Engineer: The target is a YCII-related domain-containing protein from Nocardioidaceae: MALVAVVYAYNDLPDVRAEHLDAHRGFLGSQDTLVLSGPTSDGSALLVFEGEIATVEAILDDDPFLAAGLIKERRIFEWTPVLGSWKSQLGL

The starting antibody Fv, numbered sequentially along each chain, is: VH: EVQLVQSGAEVKKPGASVKVSCKASGYNLTYLVIHWVRQAPGQGLEWIGGIYMKLGYTIYRRKFQGRVTMTADTSTSTVYMELSSLRSEDTAVYYCARTFFNAFDYWGQGTLVTVSS VL: DVQVTQSPSSLSASVGDRVTITCRSSQSLSPLLRNSSISWYLHKPGKAPQLLIYEASKRASGVPDRFSGSGSGTDFTLTISSLQPEDFATYYCMQKVFSSRTFGQGTKVEIK

Backbone model:
Amino acid sequence: MALVAVVYAYNDLPDVRAEHLDAHRGFLGSQDTLVLSGPTSDGSALLVFEGEIATVEAILDDDPFLAAGLIKERRIFEWTPVLGSWKSQLGL
Amino acid sequence: EVQLVQSGAEVKKPGASVKVSCKASGYNLTYLVIHWVRQAPGQGLEWIGGIYMKLGYTIYRRKFQGRVTMTADTSTSTVYMELSSLRSEDTAVYYCARTFFNAFDYWGQGTLVTVSS
Amino acid sequence: DVQVTQSPSSLSASVGDRVTITCRSSQSLSPLLRNSSISWYLHKPGKAPQLLIYEASKRASGVPDRFSGSGSGTDFTLTISSLQPEDFATYYCMQKVFSSRTFGQGTKVEIK
Repeated sequence: MALVAVVYAYNDLPDVRAEHLDAHRGFLGSQDTLVLSGPTSDGSALLVFEGEIATVEAILDDDPFLAAGLIKERRIFEWTPVLGSWKSQLGL
Repeated sequence: EVQLVQSGAEVKKPGASVKVSCKASGYNLTYLVIHWVRQAPGQGLEWIGGIYMKLGYTIYRRKFQGRVTMTADTSTSTVYMELSSLRSEDTAVYYCARTFFNAFDYWGQGTLVTVSS
Repeated sequence: DVQVTQSPSSLSASVGDRVTITCRSSQSLSPLLRNSSISWYLHKPGKAPQLLIYEASKRASGVPDRFSGSGSGTDFTLTISSLQPEDFATYYCMQKVFSSRTFGQGTKVEIK
């Protein structure tokens, strides 16, 4: 099973982010392959999906945050967990 | 806000195939993920698999791999589940349901599939 | 696949009673992961299942506040604080781990 890590860097638009947050969360909640997502302390977001990069890119092209101009940069990586207690808990 | 309407009841013989449809209506249907769940008489709920409407990407429970095929027609907002090589134990009510935060919030009305000789 | 076991398999209760149903997962997950994986459904004959609780404790839209959910270790609990006549049904928990989904065997709640 392949995992895909995504890092969102945001434009500094807190009112736009607040306006679209519910739609963004609803969009992510509809995504069956989303494993974890959340904000980082530097104001970015980290998302982890199962699947392949091309599929994750196609999914995230529909993220309301993208259409609202909130996303400054979207970095996407294939990610292979090597160690960690969650690796065995998730059967990776 | 999303409604799922399924095709009508089917009667099939062992060895045949059945194809059940699930038509979605509402807003923002292009990124829907639709799952199929069945309940045989006197049994609990059993997950079969799911399909991403827009992408056609499918996920099947291992038990059903090789016998189930799910497809989507985005122009009609309809997904299909086809189950082949039917056996009497495939007699069940089949439901489609929408993914919502790792759960299923909207469900179709169910389609009874009866497999008898 | 994860195994999910409900208890009790059935129970009888009176209108107004507090009812507790337990769902136990065969897979121990950390607190961060386990609560997001659990949902509860109500199912009546001839009707589609109805989502009651998602992410272990969040009530779905339109679900009365007498329904609540909680999780602890491998055990998850659905509580009905004051049973109503319309709550006669079979209740299922479901656990999702990655794309894999498993329903419990169900708990039939009968009104005395």

Analyst: Every structure and binding effect we discuss is computed, not measured.

Engineer: Do VH histidine 35 to arginine, tyrosine 52 to asparagine and phenylalanine 100 to histidine together damage the interface?

Analyst: Yes, binding likely suffers. VH Arg35 turns a hydrogen bond with target Asp32 into a salt bridge, and VH His100 meets target Gly26. However, VH Asn52 loses the tyrosine's hydrogen bonds to target Asp32 and Thr33 and its packing against Ile59. That may outweigh the gains, though no replacement is isolated.

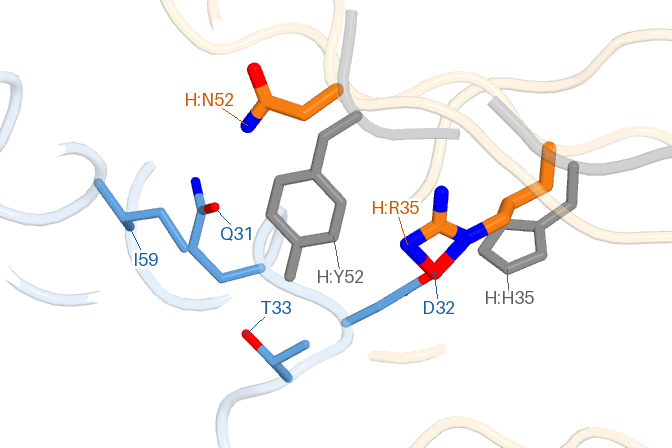
VH tyrosine 52 to asparagine and histidine 35 to arginine, with old side chains gray, new ones orange, and target Gln31, Asp32, Thr33 and Ile59 blue. These views use one predicted model apiece and draw its polar contacts as dashes; the discussion ignores those that don't recur across predictions.

Engineer: What's the likely effect of VL isoleucine 38 to leucine?

Analyst: No real change is predicted. Neither side chain keeps steady contact with the target, and the starting design remains the current lead.

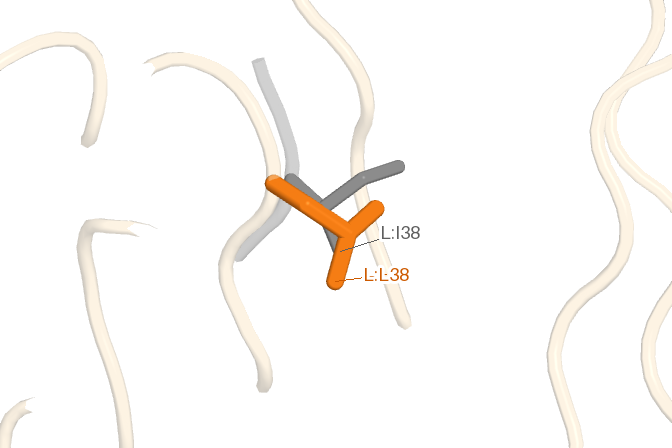
VL isoleucine 38 to leucine, with no target residue close enough to draw.

Engineer: Is VL serine 30 to proline a gain-of-affinity replacement?

Analyst: Yes, predicted affinity improves, making this mutant the current lead. The serine's backbone hydrogen bond to target Gln89 gives way to packing against Trp86, Gln89 and Leu90. Proline's nonpolar ring may suit this helical patch.

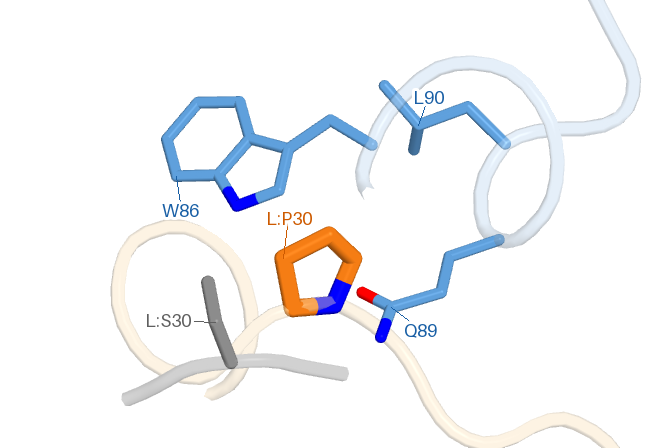
VL serine 30 to proline, beside target Trp86, Gln89 and Leu90.

Engineer: Is binding gained or reduced with VL leucine 32 to tyrosine, phenylalanine 98 to lysine and arginine 101 to tyrosine?

Analyst: Greatly reduced, by prediction. The old residues respectively touch target Trp86, cover the patch around Val35 and Leu90, and form a salt bridge with Asp32. The mutant cannot be placed reliably, so its contacts are unknown. Putting charge on a largely nonpolar patch and removing a salt bridge are both plausible costs.

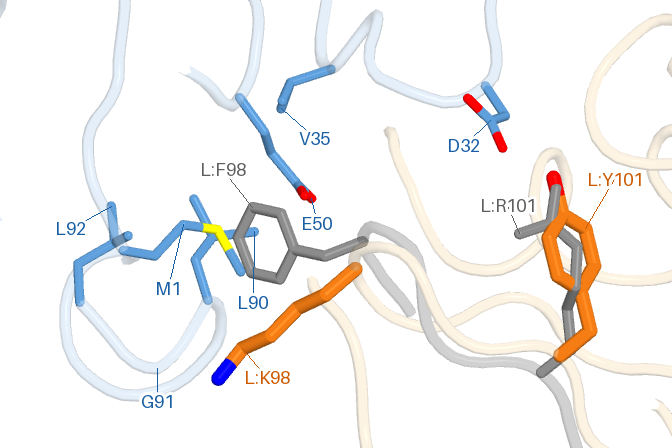
VL phenylalanine 98 to lysine and arginine 101 to tyrosine, with target Asp32, Val35, Glu50 and Leu90.

Engineer: Is the VL phenylalanine 98 to leucine mutant stronger or weaker than the current lead?

Analyst: Neither; it is predicted to be about on par and is set aside. Leucine retains target Val35, Glu50 and Leu92 while losing Met1 and Leu90, suggesting a smaller hydrophobic group suffices.

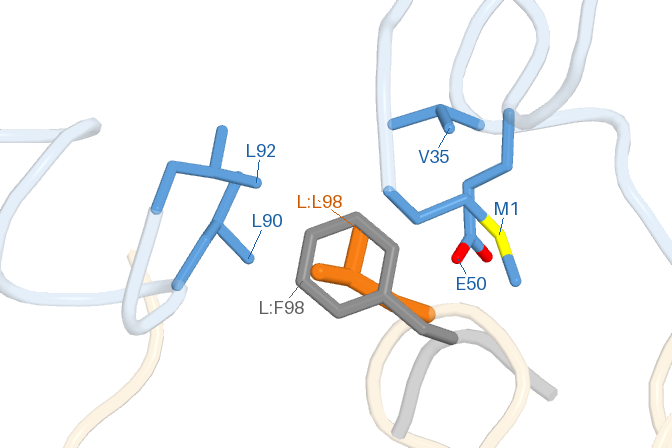
VL phenylalanine 98 to leucine, among target Met1, Val35, Glu50, Leu90 and Leu92.

Engineer: Should VH threonine 99 to tyrosine be considered a downgrade?

Analyst: No, a predicted upgrade, and it carries forward. Threonine touches target Ser30 and hydrogen-bonds to Asp32, whereas tyrosine lies across Ser30, Gln31 and Asp32. Broader packing apparently offsets losing that bond and VH Tyr52's bonds to the target backbone.

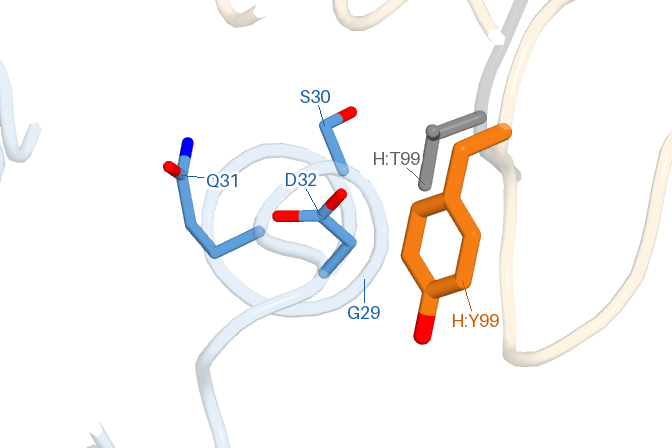
VH threonine 99 to tyrosine, beside target Ser30, Gln31 and Asp32.

Engineer: Does VH valine 33 to asparagine, with VL phenylalanine 98 to leucine, harm the interface?

Analyst: No, binding is expected to benefit, and both join the current lead. VH Asn33 keeps valine's contact with target Asp32, and its amide adds a hydrogen bond to the Ser30 backbone. VL Leu98 gives up only target Met1. Since that leucine alone is neutral in an earlier background, asparagine probably supplies the gain.

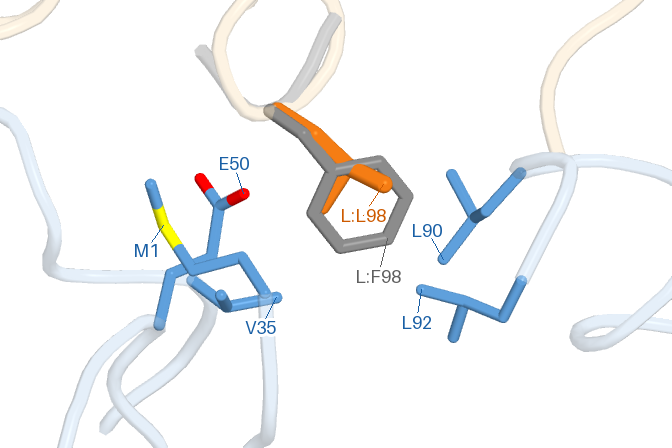
VL phenylalanine 98 to leucine, near target Val35, Glu50, Leu90 and Leu92.

Engineer: What should we expect from VH phenylalanine 100 to aspartate?

Analyst: Likely no real change, so phenylalanine stays. It only grazes target Gly29 here, and aspartate merely brushes Gly26, Gly29 and Ser30, which may explain the tolerance.

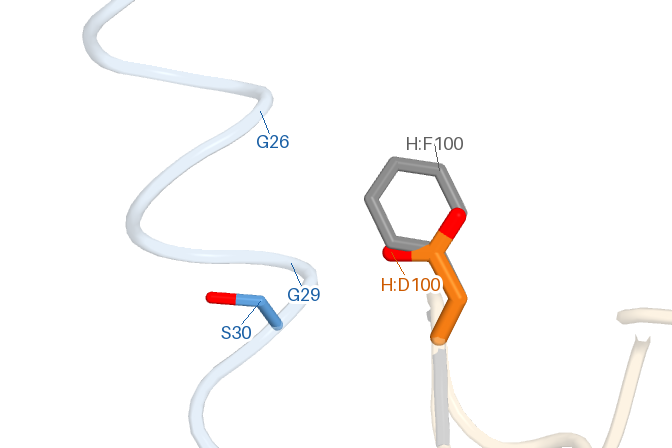
VH phenylalanine 100 to aspartate, near target Gly26, Gly29 and Ser30.

Engineer: Does reverting VL proline 30 to serine raise affinity?

Analyst: No, predicted affinity is about unchanged, and proline stays. Serine replaces packing against target Trp86 and Gln89 with hydrogen bonds to both. Nearby, VL Leu29 and Val97 gain contacts while VL Leu33 loses one. Proline's earlier advantage seems to depend on the surrounding design.

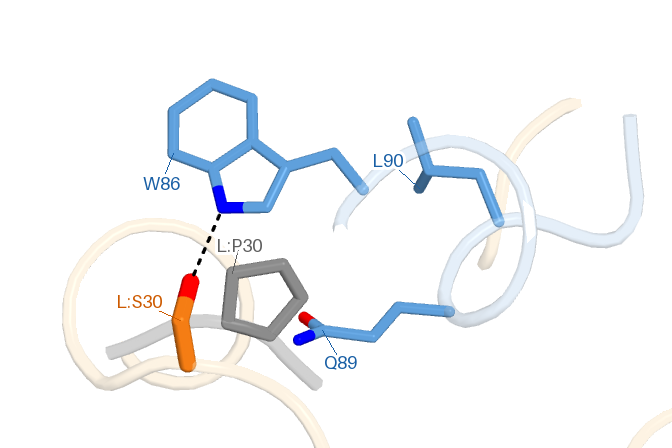
VL proline 30 to serine, beside target Trp86, Gln89 and Leu90.

Engineer: Is binding gained or reduced by combining VH tyrosine 99 to serine with VL proline 30 to serine and leucine 98 to phenylalanine?

Analyst: Reduced, in the prediction. VH Ser99 hydrogen-bonds to target Asp32 but surrenders the ring's broad packing. VL Ser30 still engages target Trp86 and Gln89, and VL Phe98 regains target Met1. Both VL exchanges look neutral separately, pointing to the lost tyrosine.

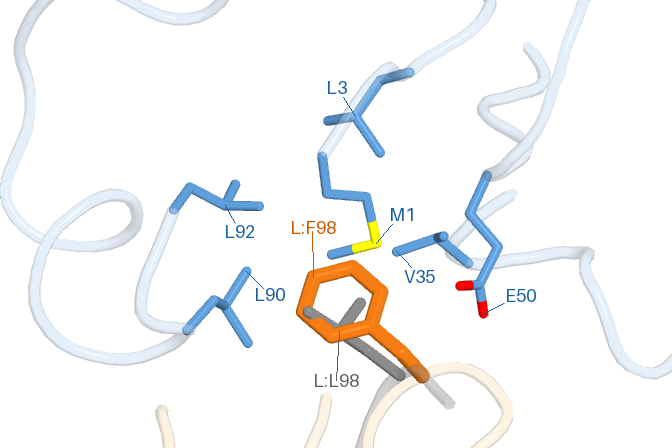
VL leucine 98 to phenylalanine, among target Met1, Val35, Glu50, Leu90 and Leu92.

Engineer: Is a mutant with VH tyrosine 57 to histidine and tyrosine 99 to asparagine stronger or weaker?

Analyst: Weaker, as modelled. VH Tyr57 rests against target Thr33 and Thr55, while histidine scarcely reaches Thr55. VH Asn99 hydrogen-bonds to target Asp32 but leaves Ser30 and Gln31. Either loss of packing could matter.

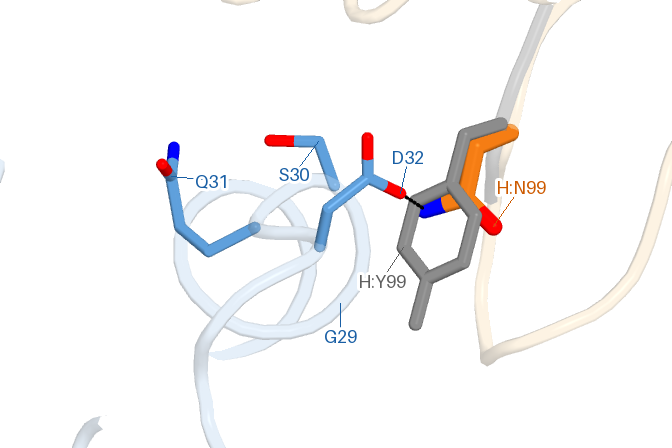
VH tyrosine 99 to asparagine, beside target Ser30, Gln31 and Asp32.

Engineer: Do VH tyrosine 31 to tryptophan, tyrosine 57 to serine and alanine 103 to arginine amount to a downgrade?

Analyst: No, a computed upgrade, and all three enter the current lead. Where VH Tyr31 meets only target Phe27, tryptophan's larger ring also reaches Ala23, Gly26 and Pro64 and hydrogen-bonds to Asp62. VH Ser57 sheds the tyrosine's packing, VH position 103 has no stable contact either way, and VL Leu98 leaves target Glu50. The contacts grow at the tryptophan, but the gain belongs to the combination.

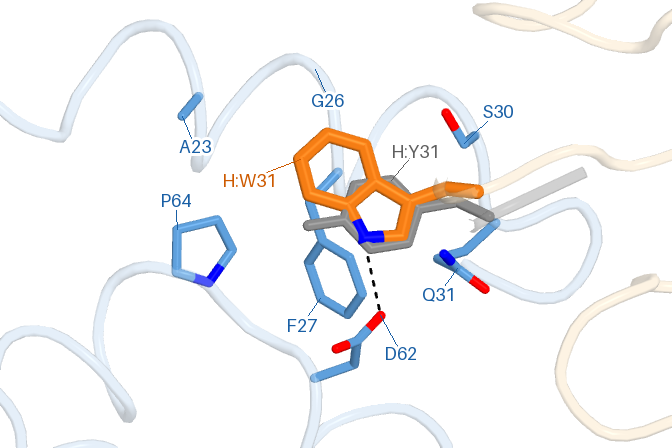
VH tyrosine 31 to tryptophan, with target Ala23, Gly26, Phe27, Asp62 and Pro64.

Engineer: Does VH tyrosine 52 to valine damage the interface?

Analyst: Yes, predicted binding suffers severely. Tyrosine sits against target Gln31 and Ile59, whereas valine only skims Asp32. VH Trp31 also loses its hydrogen bond to target Asp62. Valine is probably too short to fill this space and support the neighboring contacts.

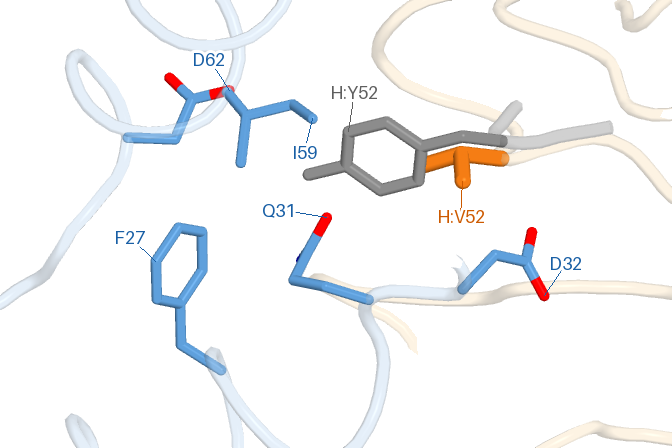
VH tyrosine 52 to valine, near target Gln31, Asp32, Ile59 and Asp62.

Engineer: What's the likely effect of VL serine 99 to glutamate?

Analyst: A predicted loss in binding. The backbone hydrogen bond to target Glu50 survives, but serine's additional bond disappears. Glutamate touches target Met1 yet brings its negative charge close to Glu50, so repulsion is a likely cause.

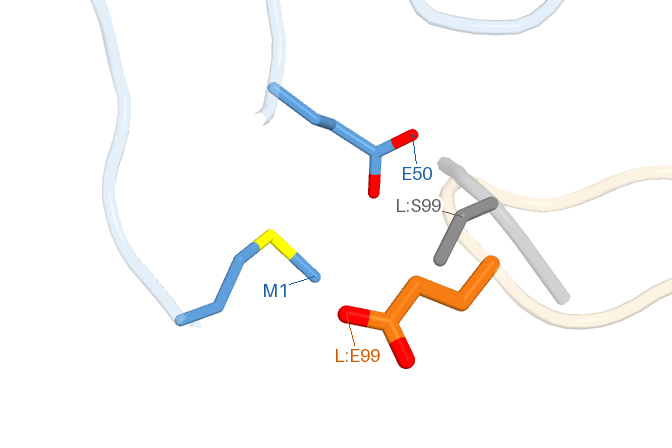
VL serine 99 to glutamate, beside target Met1 and Glu50.

Engineer: Does VH tyrosine 99 to phenylalanine, with VL leucine 33 to isoleucine, improve affinity?

Analyst: No, modelled affinity falls. VH Phe99 loses the packing along target Ser30 to Asp32, keeping only a glancing contact. VL Ile33 holds target Leu90 but misses Leu36. Tyrosine's hydroxyl, leucine's shape or both may matter.

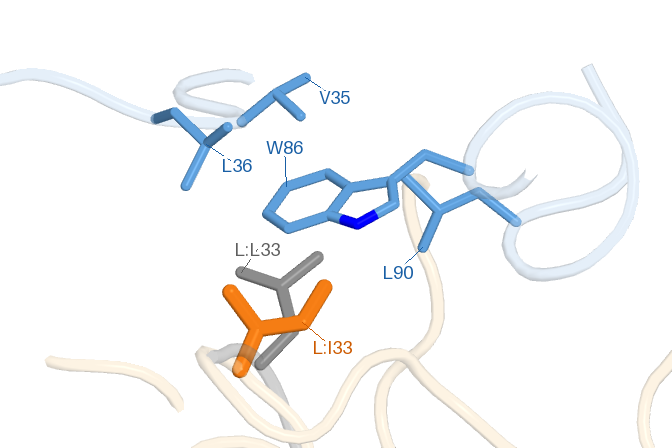
VL leucine 33 to isoleucine, near target Val35, Leu36, Trp86 and Leu90.

Engineer: Is binding gained or reduced with VL glutamine 27 to threonine?

Analyst: Neither, by prediction, so glutamine stays. The shorter threonine loses the hydrogen bond to the target Gln89 backbone, which apparently contributes little.

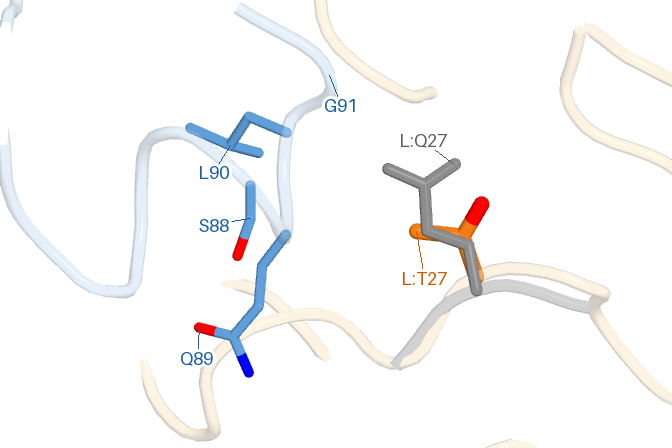
VL glutamine 27 to threonine, near target Ser88, Gln89 and Leu90.

Engineer: Which design is best overall?

Analyst: The current lead, predicted to bind far better than the start: VH: EVQLVQSGAEVKKPGASVKVSCKASGYNLTWLNIHWVRQAPGQGLEWIGGIYMKLGSTIYRRKFQGRVTMTADTSTSTVYMELSSLRSEDTAVYYCARYFFNRFDYWGQGTLVTVSS VL: DVQVTQSPSSLSASVGDRVTITCRSSQSLPPLLRNSSISWYLHKPGKAPQLLIYEASKRASGVPDRFSGSGSGTDFTLTISSLQPEDFATYYCMQKVLSSRTFGQGTKVEIK

It carries VH Trp31, Asn33, Ser57, Tyr99 and Arg103, plus VL Pro30 and Leu98.

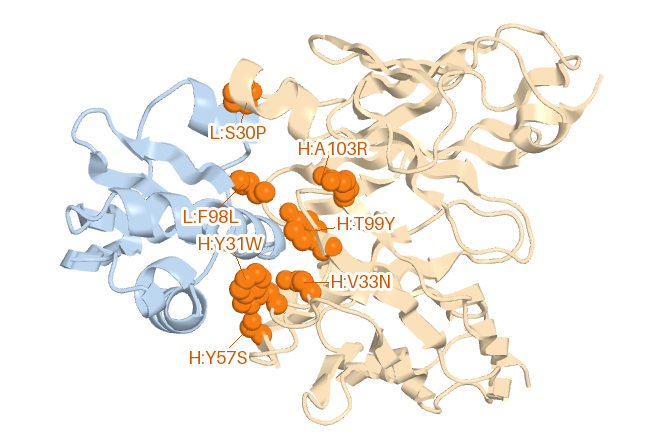
The final complex, with the target pale blue, the binder pale orange and side chains differing from the start as orange spheres.

Engineer: What does this target want from a binder?

Analyst: The predictions favor large aromatics around the target's Ser30 to Asp32 stretch and adjoining helices: tyrosine at VH 52 and 99, and possibly tryptophan at VH 31. They also favor polar partners for its acidic residues. VH Asn33, VH His35 and VL Arg101 engage target Asp32, VH Lys54 pairs with target Asp62, and the small, neutral VL Ser99 bonds to target Glu50.

The target's nonpolar surface around Val35, Leu36, Trp86 and Leu90 suits leucine at VL 32 and 33 and either leucine or phenylalanine at VL 98, with proline or serine at VL 30. The predictions argue against shrinking VH 52 or 99, placing an acid beside target Glu50, or changing the VL hydrophobic contacts and Arg101 together.